Q: Which surface of the target does this nanobody cover? The target is an ArsR/SmtB family transcription factor from Oceanospirillales.

Target sequence: MTENQLQSDTPTFGTEAARLFRCLGDSTRLSLMLLIQEQGELCVCELTEALQLSQPKISRHLAQLRQCGLVEDRRQGQWVFYRLPDSLPGWMGRVLAATAAGQARMIEPAIQRLEVMQNRPERCC

Starting nanobody: QVQLVESGGGLVQAEGSLRLSCLVSGDIGRNYVLGWYRQAPGKQREFVARILALGSTRYADSVRGRFTISKDNSKKTLYLQMGSLQPEDTAVYYCRLIYRGDYWGQGTQVTVSS

Folding the sequences together gives this model.
């Protein structure tokens, strides 16, 4: 064990930033983050409709995002909604916002599918 | 407990302007969506505009260029500045907050006469 394993080797924001970008380095996971930021919170059924991907694939990517700390879930009745956690670093929120602005075509078809989607879960009491 | 209270609706002639306000009471965090929706008689509620906590805005095509969404964090108030109003903008306008759930205001009537 070298001295590089001491307190100074503890991950910093720079190391954490690289980890977060690696987690976002997938087109599906990035699209999920952009959609969730745009809509506030979404369940798996909404995300499968929006992205036209299977529920197991969406669930797997959401689990990876949760493990990275980029999303959290909220249970309401029989539904689980995913949202950006309040603990998300402010700079990451700004990165996502800038990405959405520069890559609007990435999620625009998904937003349109959500706008016409039937049977969206009720989010309130 | 979050509550939303709209105000500012009324009767206005075509090409006129109105400013809607929505007071947001309660504690909300950093990752939320605030927006305006509207519902004309006999129609489904439709999206008008939304603003993210960081200030990014999006508008329905039917109102882009005529309406401006904004917020004042210190007053905890969401605004909709509506210009160049047309009779088809007549509706009940609702404030919406998405933050750990979905919250709606009571609505405020906007009537645009020709």
């Amino acid at each position: 064990m070298t001295e590089n394993q001491l307190q100074s080797d503890t991950p910093t924001f720079g190391t954490e930033a690289a980890r977060l970008f690696r987690c976002l380095g997938d087109s599906t996971r990035l699209s999920l983050m952009l959609l969730i930021q745009e809509q506030g919170e979404l369940c798996v059924c909404e995300l499968t409709e929006a992205l036209q991907l299977s529920q197991p694939k969406i669930s797997r990517h959401l689990a990876q995002l949760r493990q990275c700390g980029l999303v959290e879930d909220r249970r309401q009745g029989q539904w689980v909604f995913y949202r950006l956690p309040d603990s998300l670093p402010g700079w990451m929120g700004r990165v996502l916002a800038a990405t959405a602005a520069g890559q609007a075509r990435m999620i625009e078809p998904a937003i349109q599918r959500l706008e016409v989607m039937q049977n969206r879960p009720e989010r309130c009491c | 407990q979050v509550q939303l209270v709209e105000s500012g609706g009324g009767l206005v002639q075509a090409e006129g302007s109105l400013r809607l306000s929505c007071l947001v009471s309660g504690d909300i965090g950093r990752n939320y969506v605030l927006g305006w929706y509207r519902q004309a008689p006999g129609k489904q509620r439709e999206f008008v505009a939304r603003i993210l906590a960081l200030g990014s805005t999006r508008y329905a095509d039917s109102v882009r260029g005529r309406f401006t969404i904004s917020k004042d964090n210190s007053k905890k108030t969401l605004y909709l500045q509506m210009g160049s109003l047309q009779p088809e903008d007549t509706a009940v306008y609702y404030c919406r907050l998405i933050y750990r759930g979905d919250y709606w205001g009571q609505g405020t009537q906007v009537t645009v006469s020709s």

A: It covers a patch of helices, strands and loops. The binder's CDR1 lies along target residues Arg83 to Leu88, CDR2 meets the helices bearing Gln37, Glu38, Gly93 and Arg94, and CDR3 reaches Glu41, Glu72, Arg83, Asp86 and Arg123. Numbering is sequential along each chain, with no antibody scheme. All structures and effects on binding here are computed predictions, not laboratory measurements.

Q: How is binding affected by mutating the binder's Gly29 to Leu and Leu54 to Ala?

A: Very negatively, in the prediction. Gly29 in CDR1 only grazes target Asp86, while Leu54 in CDR2 rests against target Gly93 and Arg94. Alanine may give up that packing, or leucine may crowd CDR1, but the variant has no reliable pose to tell us which.

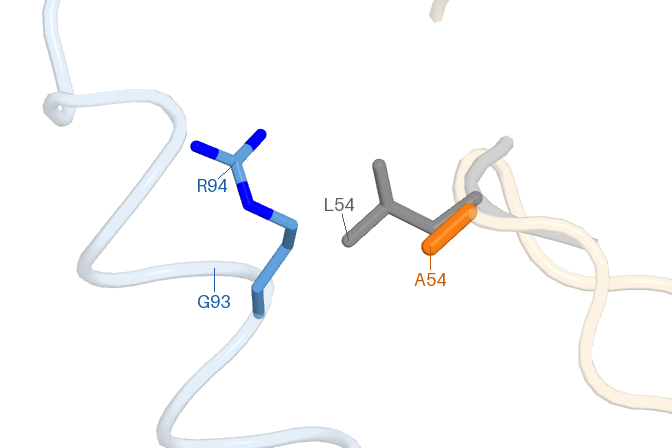
Leu54 to Ala, overlaid on the lead's pose, with the old side chain gray, the new one orange, and target Gly93 and Arg94 blue. The close-ups each come from a single predicted structure, whose polar contacts are dashed; some don't hold up in repeat predictions, and the text doesn't count them.

Q: Is Leu52 to Arg with Tyr99 to Asp better, worse or the same as the current lead, still the starting design?

A: Far worse, as modelled. Arg52 in CDR2 keeps the contact with target Gln37 and adds a salt bridge to Glu38. In CDR3, Tyr99 lies against target Arg83 and Asp86, hydrogen bonding to the latter. Asp99 pairs with Arg83 but puts a negative charge beside Asp86, and binder Gly101 loses its bond to target Glu41. The new salt bridges apparently cannot compensate.

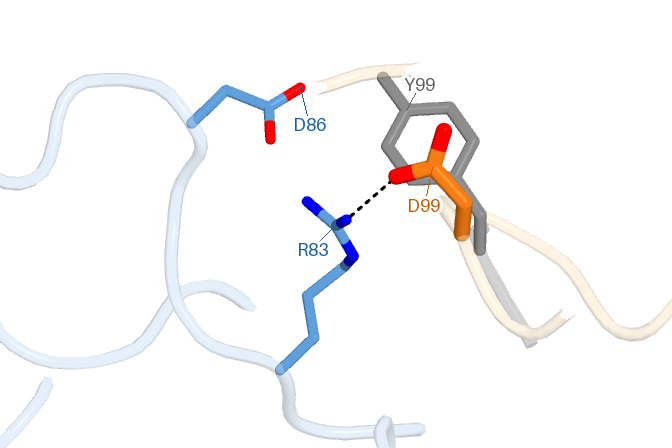
Tyr99 to Asp, with target Arg83 and Asp86.

Q: Is weaker binding predicted for Arg30 to Tyr with Arg58 to Phe?

A: Yes, much weaker binding is predicted. Arg30 in CDR1 hydrogen bonds to the target backbone at Asp86 and Leu88, and Arg58 in CDR2 forms a salt bridge with target Glu38. Phenylalanine cannot supply that charge, although with the variant's placement uncertain, neither mutation can be singled out.

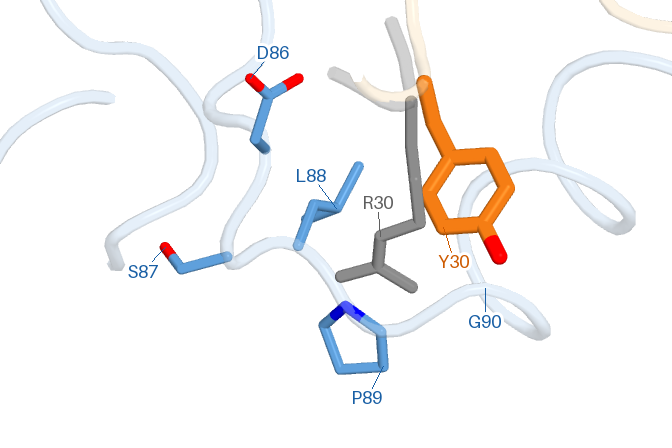
Arg30 to Tyr, with target Asp86 through Gly90.

Q: What do Tyr99 to Arg and Gly101 to Arg do to binding?

A: They sharply reduce predicted binding, and no dependable pose emerges. In the lead, Gly101 bonds to target Glu41 through its backbone. Long, positive side chains on both sides of binder Arg100 may crowd CDR3 and repel target Arg83.

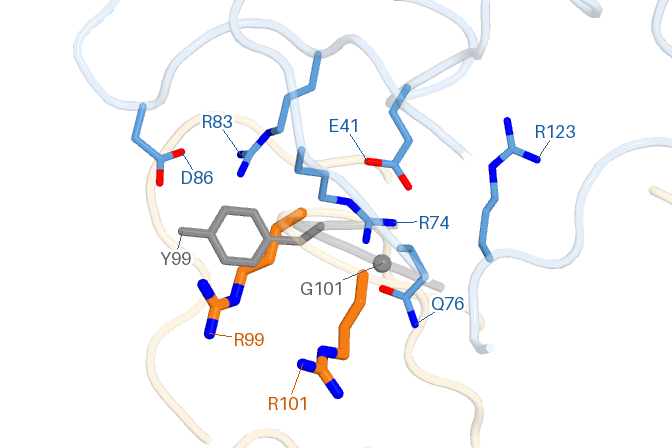
Gly101 to Arg and Tyr99 to Arg, with target residues including Glu41, Arg83 and Asp86.

Q: How does Leu54 to Glu with Ile98 to Leu compare with the current lead?

A: It is predicted to be worse. Position 54 moves its contacts along the target helix, from Gly93 and Arg94 to Arg94 and Ala97, with no salt bridge appearing. In CDR3, Leu98 touches target Gln39 in place of Gly40 and Glu41. Either change could loosen the fit.

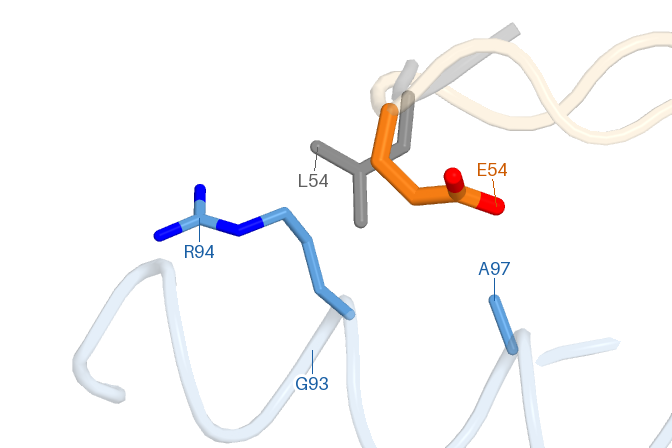
Leu54 to Glu, with target Gly93, Arg94 and Ala97.

Q: Is Gly29 to Ser with Asn31 to Ser expected to weaken binding?

A: Yes, a large loss is expected. Asn31 in CDR1 sits against target Leu84 and hydrogen bonds with Arg83 and the Pro85 backbone. Serine may be too short to do all that, and replacing glycine could restrict the loop, but the modelled complex is too uncertain to say.

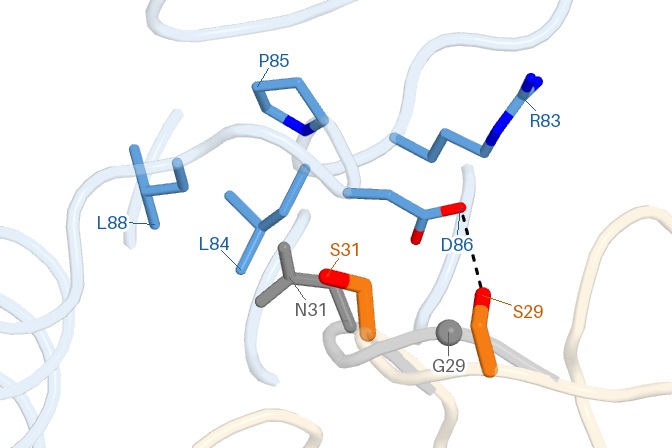
Asn31 to Ser and Gly29 to Ser, with target Arg83 through Asp86 and Leu88.

Q: How does binding respond to Leu52 to Ile and Gly101 to Gln?

A: Very poorly, by prediction. Ile52 still meets target Gln37, but Gln101 only brushes Glu41 and Arg74, without glycine's backbone bond. Binder Arg100 trades its salt bridge to target Glu72 for a backbone bond to Arg74. Binder Tyr99 also comes off target Arg83, and the backbone of binder Arg30 releases Asp86. This suggests that a side chain at 101 unsettles CDR3.

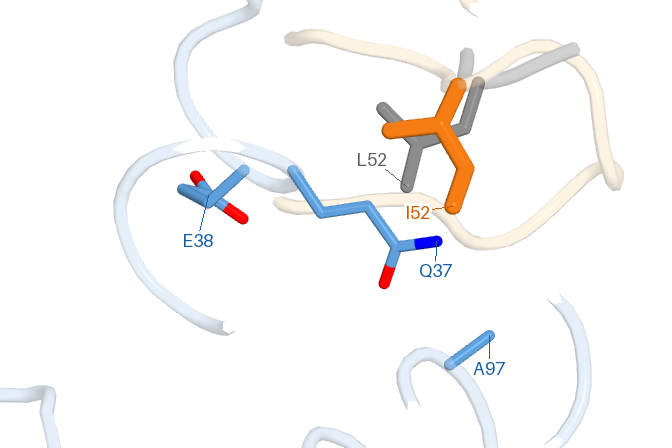
Leu52 to Ile, with target Gln37, Glu38 and Ala97.

Q: Is Arg58 to Val with Tyr99 to Leu better, worse or the same?

A: Much worse, as computed, with no trustworthy placement. Valine cannot form Arg58's salt bridge to target Glu38, nor leucine Tyr99's hydrogen bond to target Asp86. Purely hydrocarbon side chains plausibly suit these charged partners poorly.

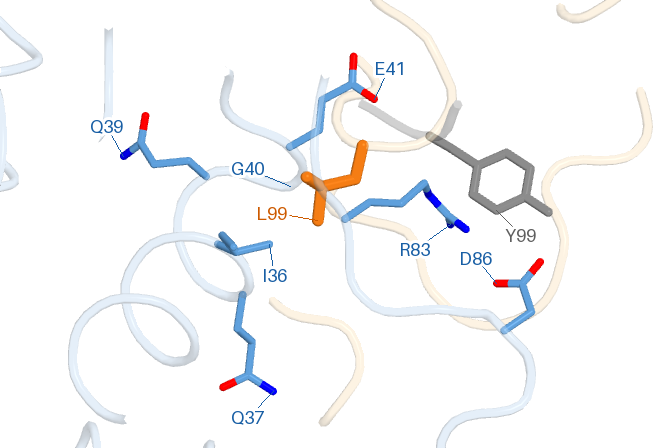
Tyr99 to Leu, overlaid on the lead's pose, with target residues including Glu41, Arg83 and Asp86.

Q: Would one expect Gly29 to Leu, Leu52 to Phe and Leu54 to Ile to lower binding?

A: Yes, a steep drop is expected. The CDR2 leucines lie against target Gln37, Gly93 and Arg94, and their replacements are also hydrophobic, so shape may matter. However, Leu29 near target Asp86 also appears in an earlier losing variant, and there is no clear pose to separate the causes.

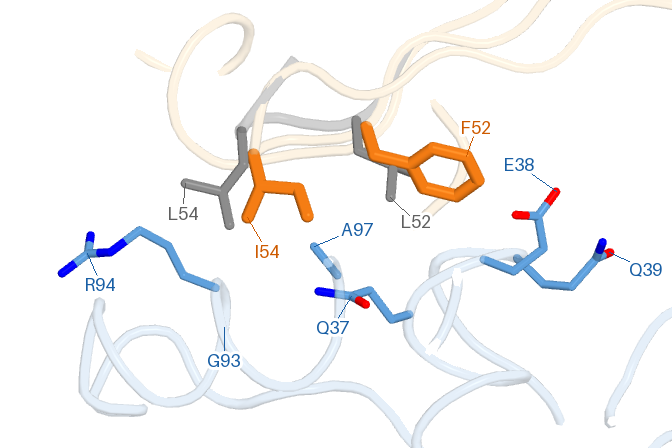
Leu52 to Phe and Leu54 to Ile, overlaid on the lead's pose, with target residues including Gln37, Gly93 and Arg94.

Q: How is binding affected by Arg30 to Tyr with Asp102 to Asn?

A: It isn't, really, in the prediction, so the lead stays. Tyr30 loses arginine's side-chain bonds but keeps its own backbone bond to target Asp86. Asn102 in CDR3 leans on target Arg123 as aspartate does. Neither original charge seems essential, which casts suspicion on Phe58 in the earlier pairing with Tyr30.

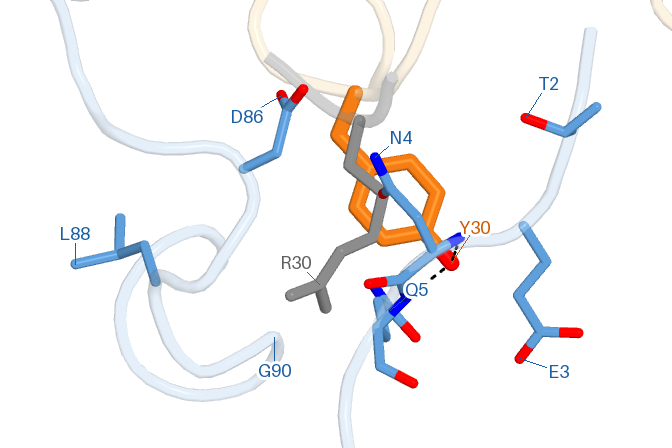
Arg30 to Tyr, with target residues including Asp86, Leu88 and Gly90.

Q: Where does Tyr99 to Thr, Gly101 to Ile and Asp102 to His stand against the current lead?

A: Far below it in predicted binding. These mutations alter CDR3 where it meets target Arg83, Asp86, Glu41 and Arg123. The new contacts are unresolved, but losing the ring and putting a branched residue in glycine's place are plausible causes.

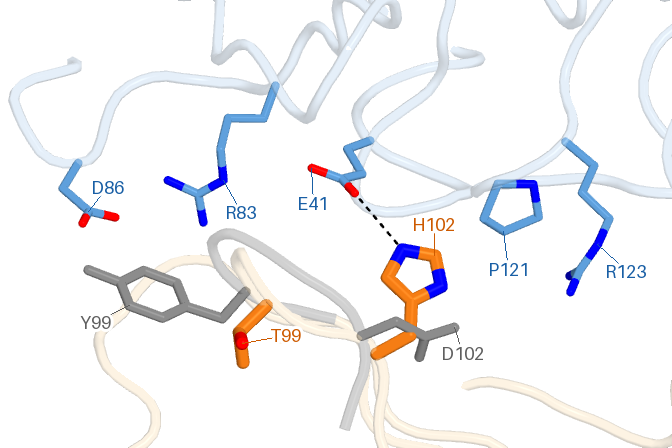
Asp102 to His and Tyr99 to Thr, with target residues including Arg83, Asp86 and Arg123.

Q: Is weaker binding predicted for Arg30 to Tyr with Asn31 to Tyr?

A: No, better binding is predicted, and this becomes the current lead. Tyr31 retains asparagine's contact with target Leu84, spreads over Pro85, Asp86, Leu88 and Gly93, and hydrogen bonds to the backbone of Leu88 and Pro89. The Tyr30 backbone bonds to target Arg83 and Asp86. A broad ring with a polar tip seems to suit this loop, making Tyr31 the likelier contributor, though it is not tested alone.

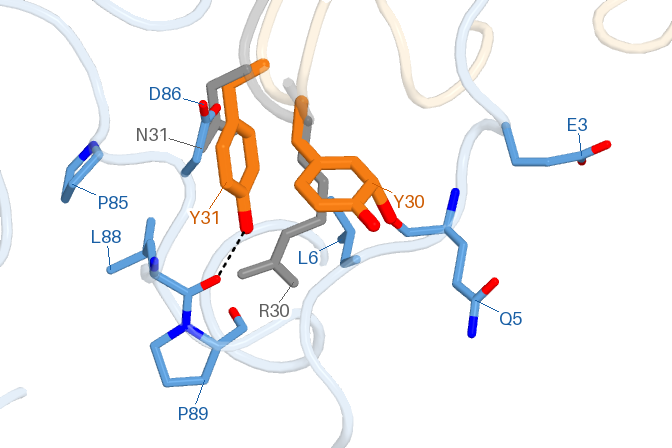
Asn31 to Tyr and Arg30 to Tyr, with target residues including Pro85, Asp86, Leu88 and Pro89.

Q: From that lead, what is the effect of Ile28 to Leu, Tyr30 back to Arg and Ile98 to Val?

A: The predicted effect is positive, and all three carry forward alongside Tyr31. Arg30 keeps a backbone bond to target Asp86, though not to Arg83, and adds a bond to the Leu88 backbone and contact with Pro89. Val98, branched like isoleucine, stays against target Gly40 and Glu41. Position 28 in CDR1 has no lasting target contact before or after. The pose also shifts, so the gain cannot be assigned to one mutation.

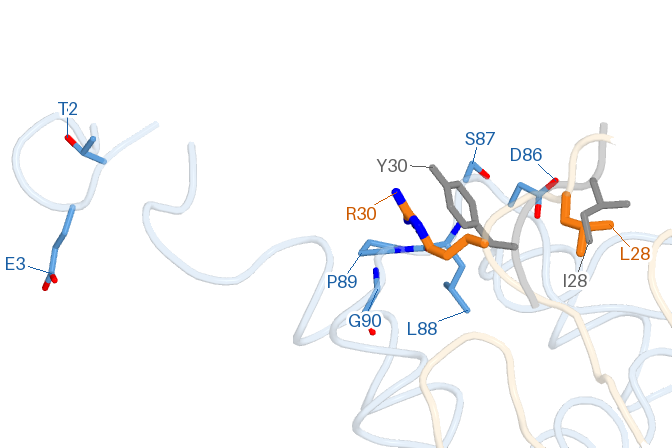
Tyr30 to Arg and Ile28 to Leu, with target residues including Asp86 through Gly90.

Q: Is Leu52 to Tyr, Tyr99 to Leu and Arg100 to Lys better, worse or the same as this new lead?

A: Far worse, by prediction, with no settled pose. In the lead, Arg100 lies against target Arg83 despite their like charges, and forms salt bridges with Glu72 and Asp86. Lysine may not span them as arginine's broad, flat tip does. Losing Tyr99 or adding bulk beside target Gln37 could equally be responsible.

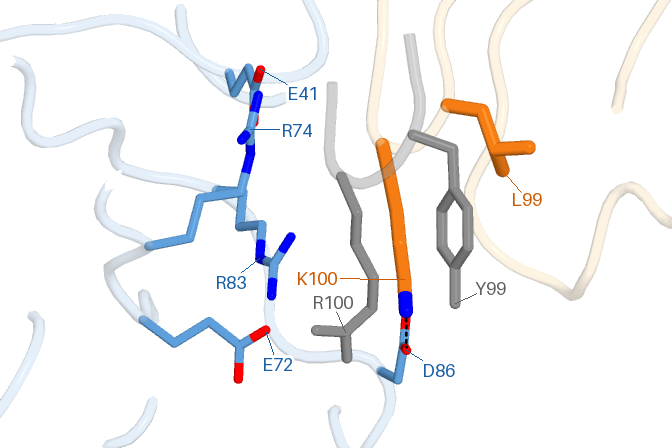
Arg100 to Lys and Tyr99 to Leu, with target residues including Glu72, Arg83 and Asp86.

Q: Are Arg50 to Thr, Arg58 to Leu and Arg96 to Asn expected to weaken binding?

A: Yes, much weaker binding is expected. The lead's Arg50 and Arg58 in CDR2 both pair with target Glu38, and Arg58 also reaches Glu115. Removing Arg96 from CDR3 might ease repulsion from target Arg123, but the lost salt bridges probably outweigh that. The variant cannot be placed with confidence.

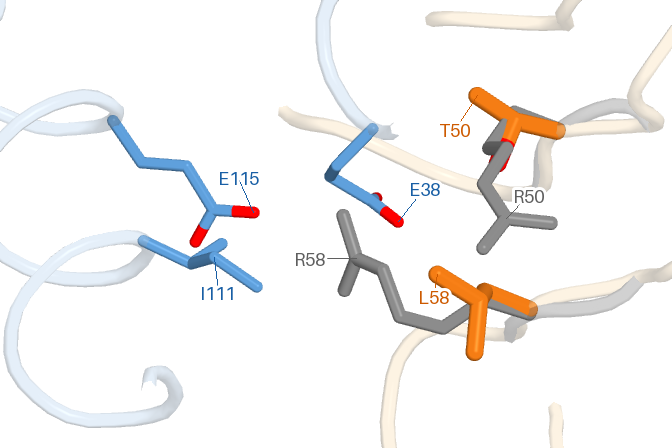
Arg58 to Leu and Arg50 to Thr, overlaid on the lead's pose, with target Glu38, Ile111 and Glu115.

Q: How does a step combining Arg30 to Leu, Tyr99 to Met and Asp102 to Arg affect binding?

A: Very negatively, as modelled, and the binder shifts. Leu30 touches target Asp86 without hydrogen bonding, Met99 leaves target Arg83 and Asp86 for Gln39, Arg120 and Arg123, and Arg102 pairs with target Glu122 instead of resting on Arg123. Binder Tyr31 loses its bonds to target Arg83, Leu88 and Pro89, which the new contacts seemingly cannot replace.

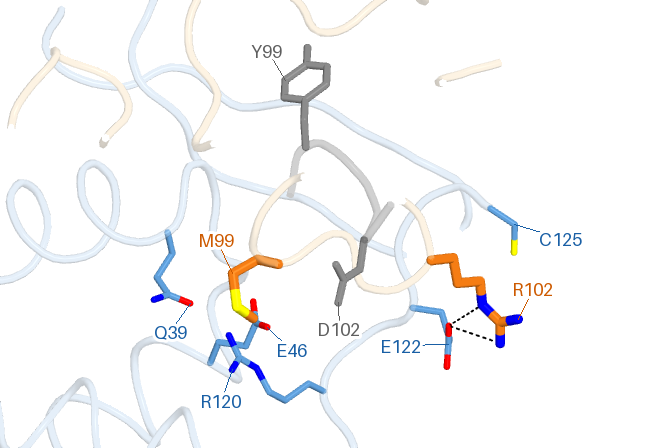
Tyr99 to Met and Asp102 to Arg, with the old binder overlaid on the new pose near target Gln39, Arg120 and Glu122.

Q: How does Arg30 to Val, Tyr31 to Leu and Tyr103 to Glu compare with the current lead?

A: It is computed to be far worse. CDR1 slides from the target loop toward the helices, with Val30 on target Gly93 and Arg94, and Leu31 on Gln37, Gly93, Leu96 and Ala97. Leucine has no hydroxyl to bond with the loop's backbone, which may explain the move. In CDR3, Glu103 loses tyrosine's contact with target Cys124.

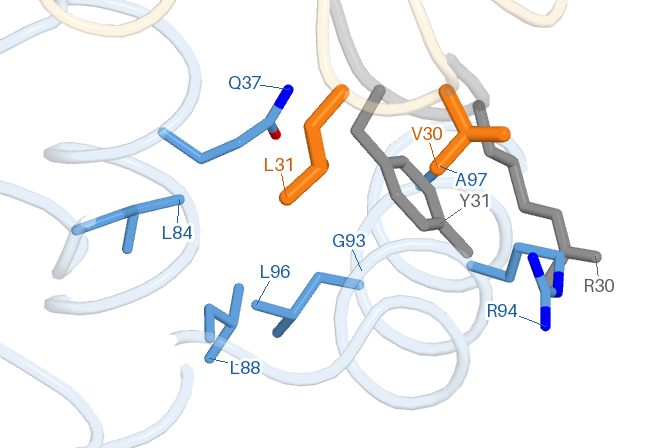
Tyr31 to Leu and Arg30 to Val, with the old binder overlaid on the new pose near target Gln37, Gly93, Arg94 and Ala97.

Q: Is weaker binding expected from Gly101 to Ser with Asp102 to Gly?

A: Yes, a large loss is predicted. These positions let go of target Glu41 and Arg123 respectively, the pose changes, and binder Arg30 leaves target Leu88 and Pro89. Moving the flexible glycine along by one position may reshape CDR3 enough to disturb the wider interface.

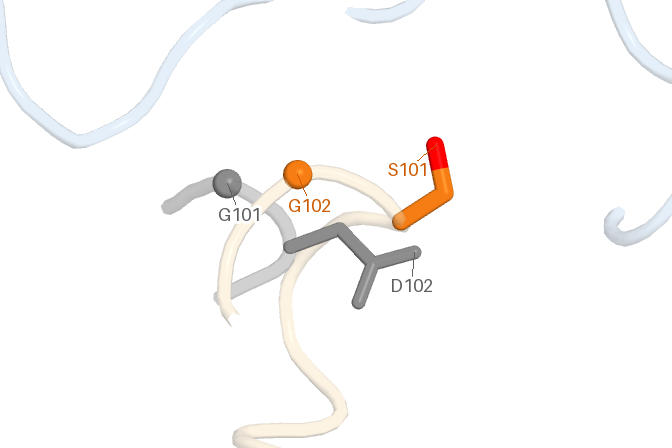
Gly101 to Ser and Asp102 to Gly, with the old binder overlaid on the new pose and no target residue near enough to draw.

Q: Which design is best overall?

A: The one carrying Ile28 to Leu, Asn31 to Tyr and Ile98 to Val. It has a confidently modelled interface and is predicted to bind better than the start.

Its sequence: QVQLVESGGGLVQAEGSLRLSCLVSGDLGRYYVLGWYRQAPGKQREFVARILALGSTRYADSVRGRFTISKDNSKKTLYLQMGSLQPEDTAVYYCRLVYRGDYWGQGTQVTVSS

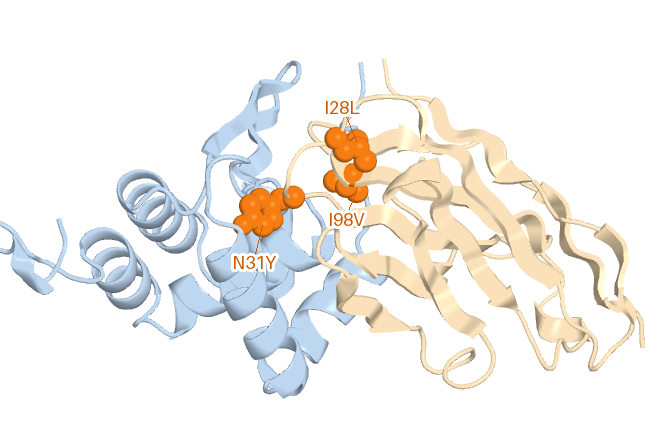
The whole final complex, with the target pale blue, the binder pale orange and the side chains that differ from the start as orange spheres.

Q: What does this target want from a binder?

A: The predictions favor tyrosine at binder position 31, covering the target loop from Leu84 to Pro89 and bonding to its backbone. In CDR2 they favor arginines at 50 and 58 facing target Glu38 and Glu115, with leucines at 52 and 54 against the helices. In CDR3 they favor valine or isoleucine at 98, Tyr99 and Arg100 at the target's Glu72, Arg83 and Asp86 cluster, and Gly101 with its backbone beside target Glu41. Binder position 30 appears to accept arginine or tyrosine, and 102 aspartate or asparagine.

They disfavor replacing the binder's Tyr99, Gly29 or Gly101, removing the CDR2 arginines, and adding salt bridges at the expense of existing hydrogen bonds. Since every step combines mutations, each preference at a single position remains an inference.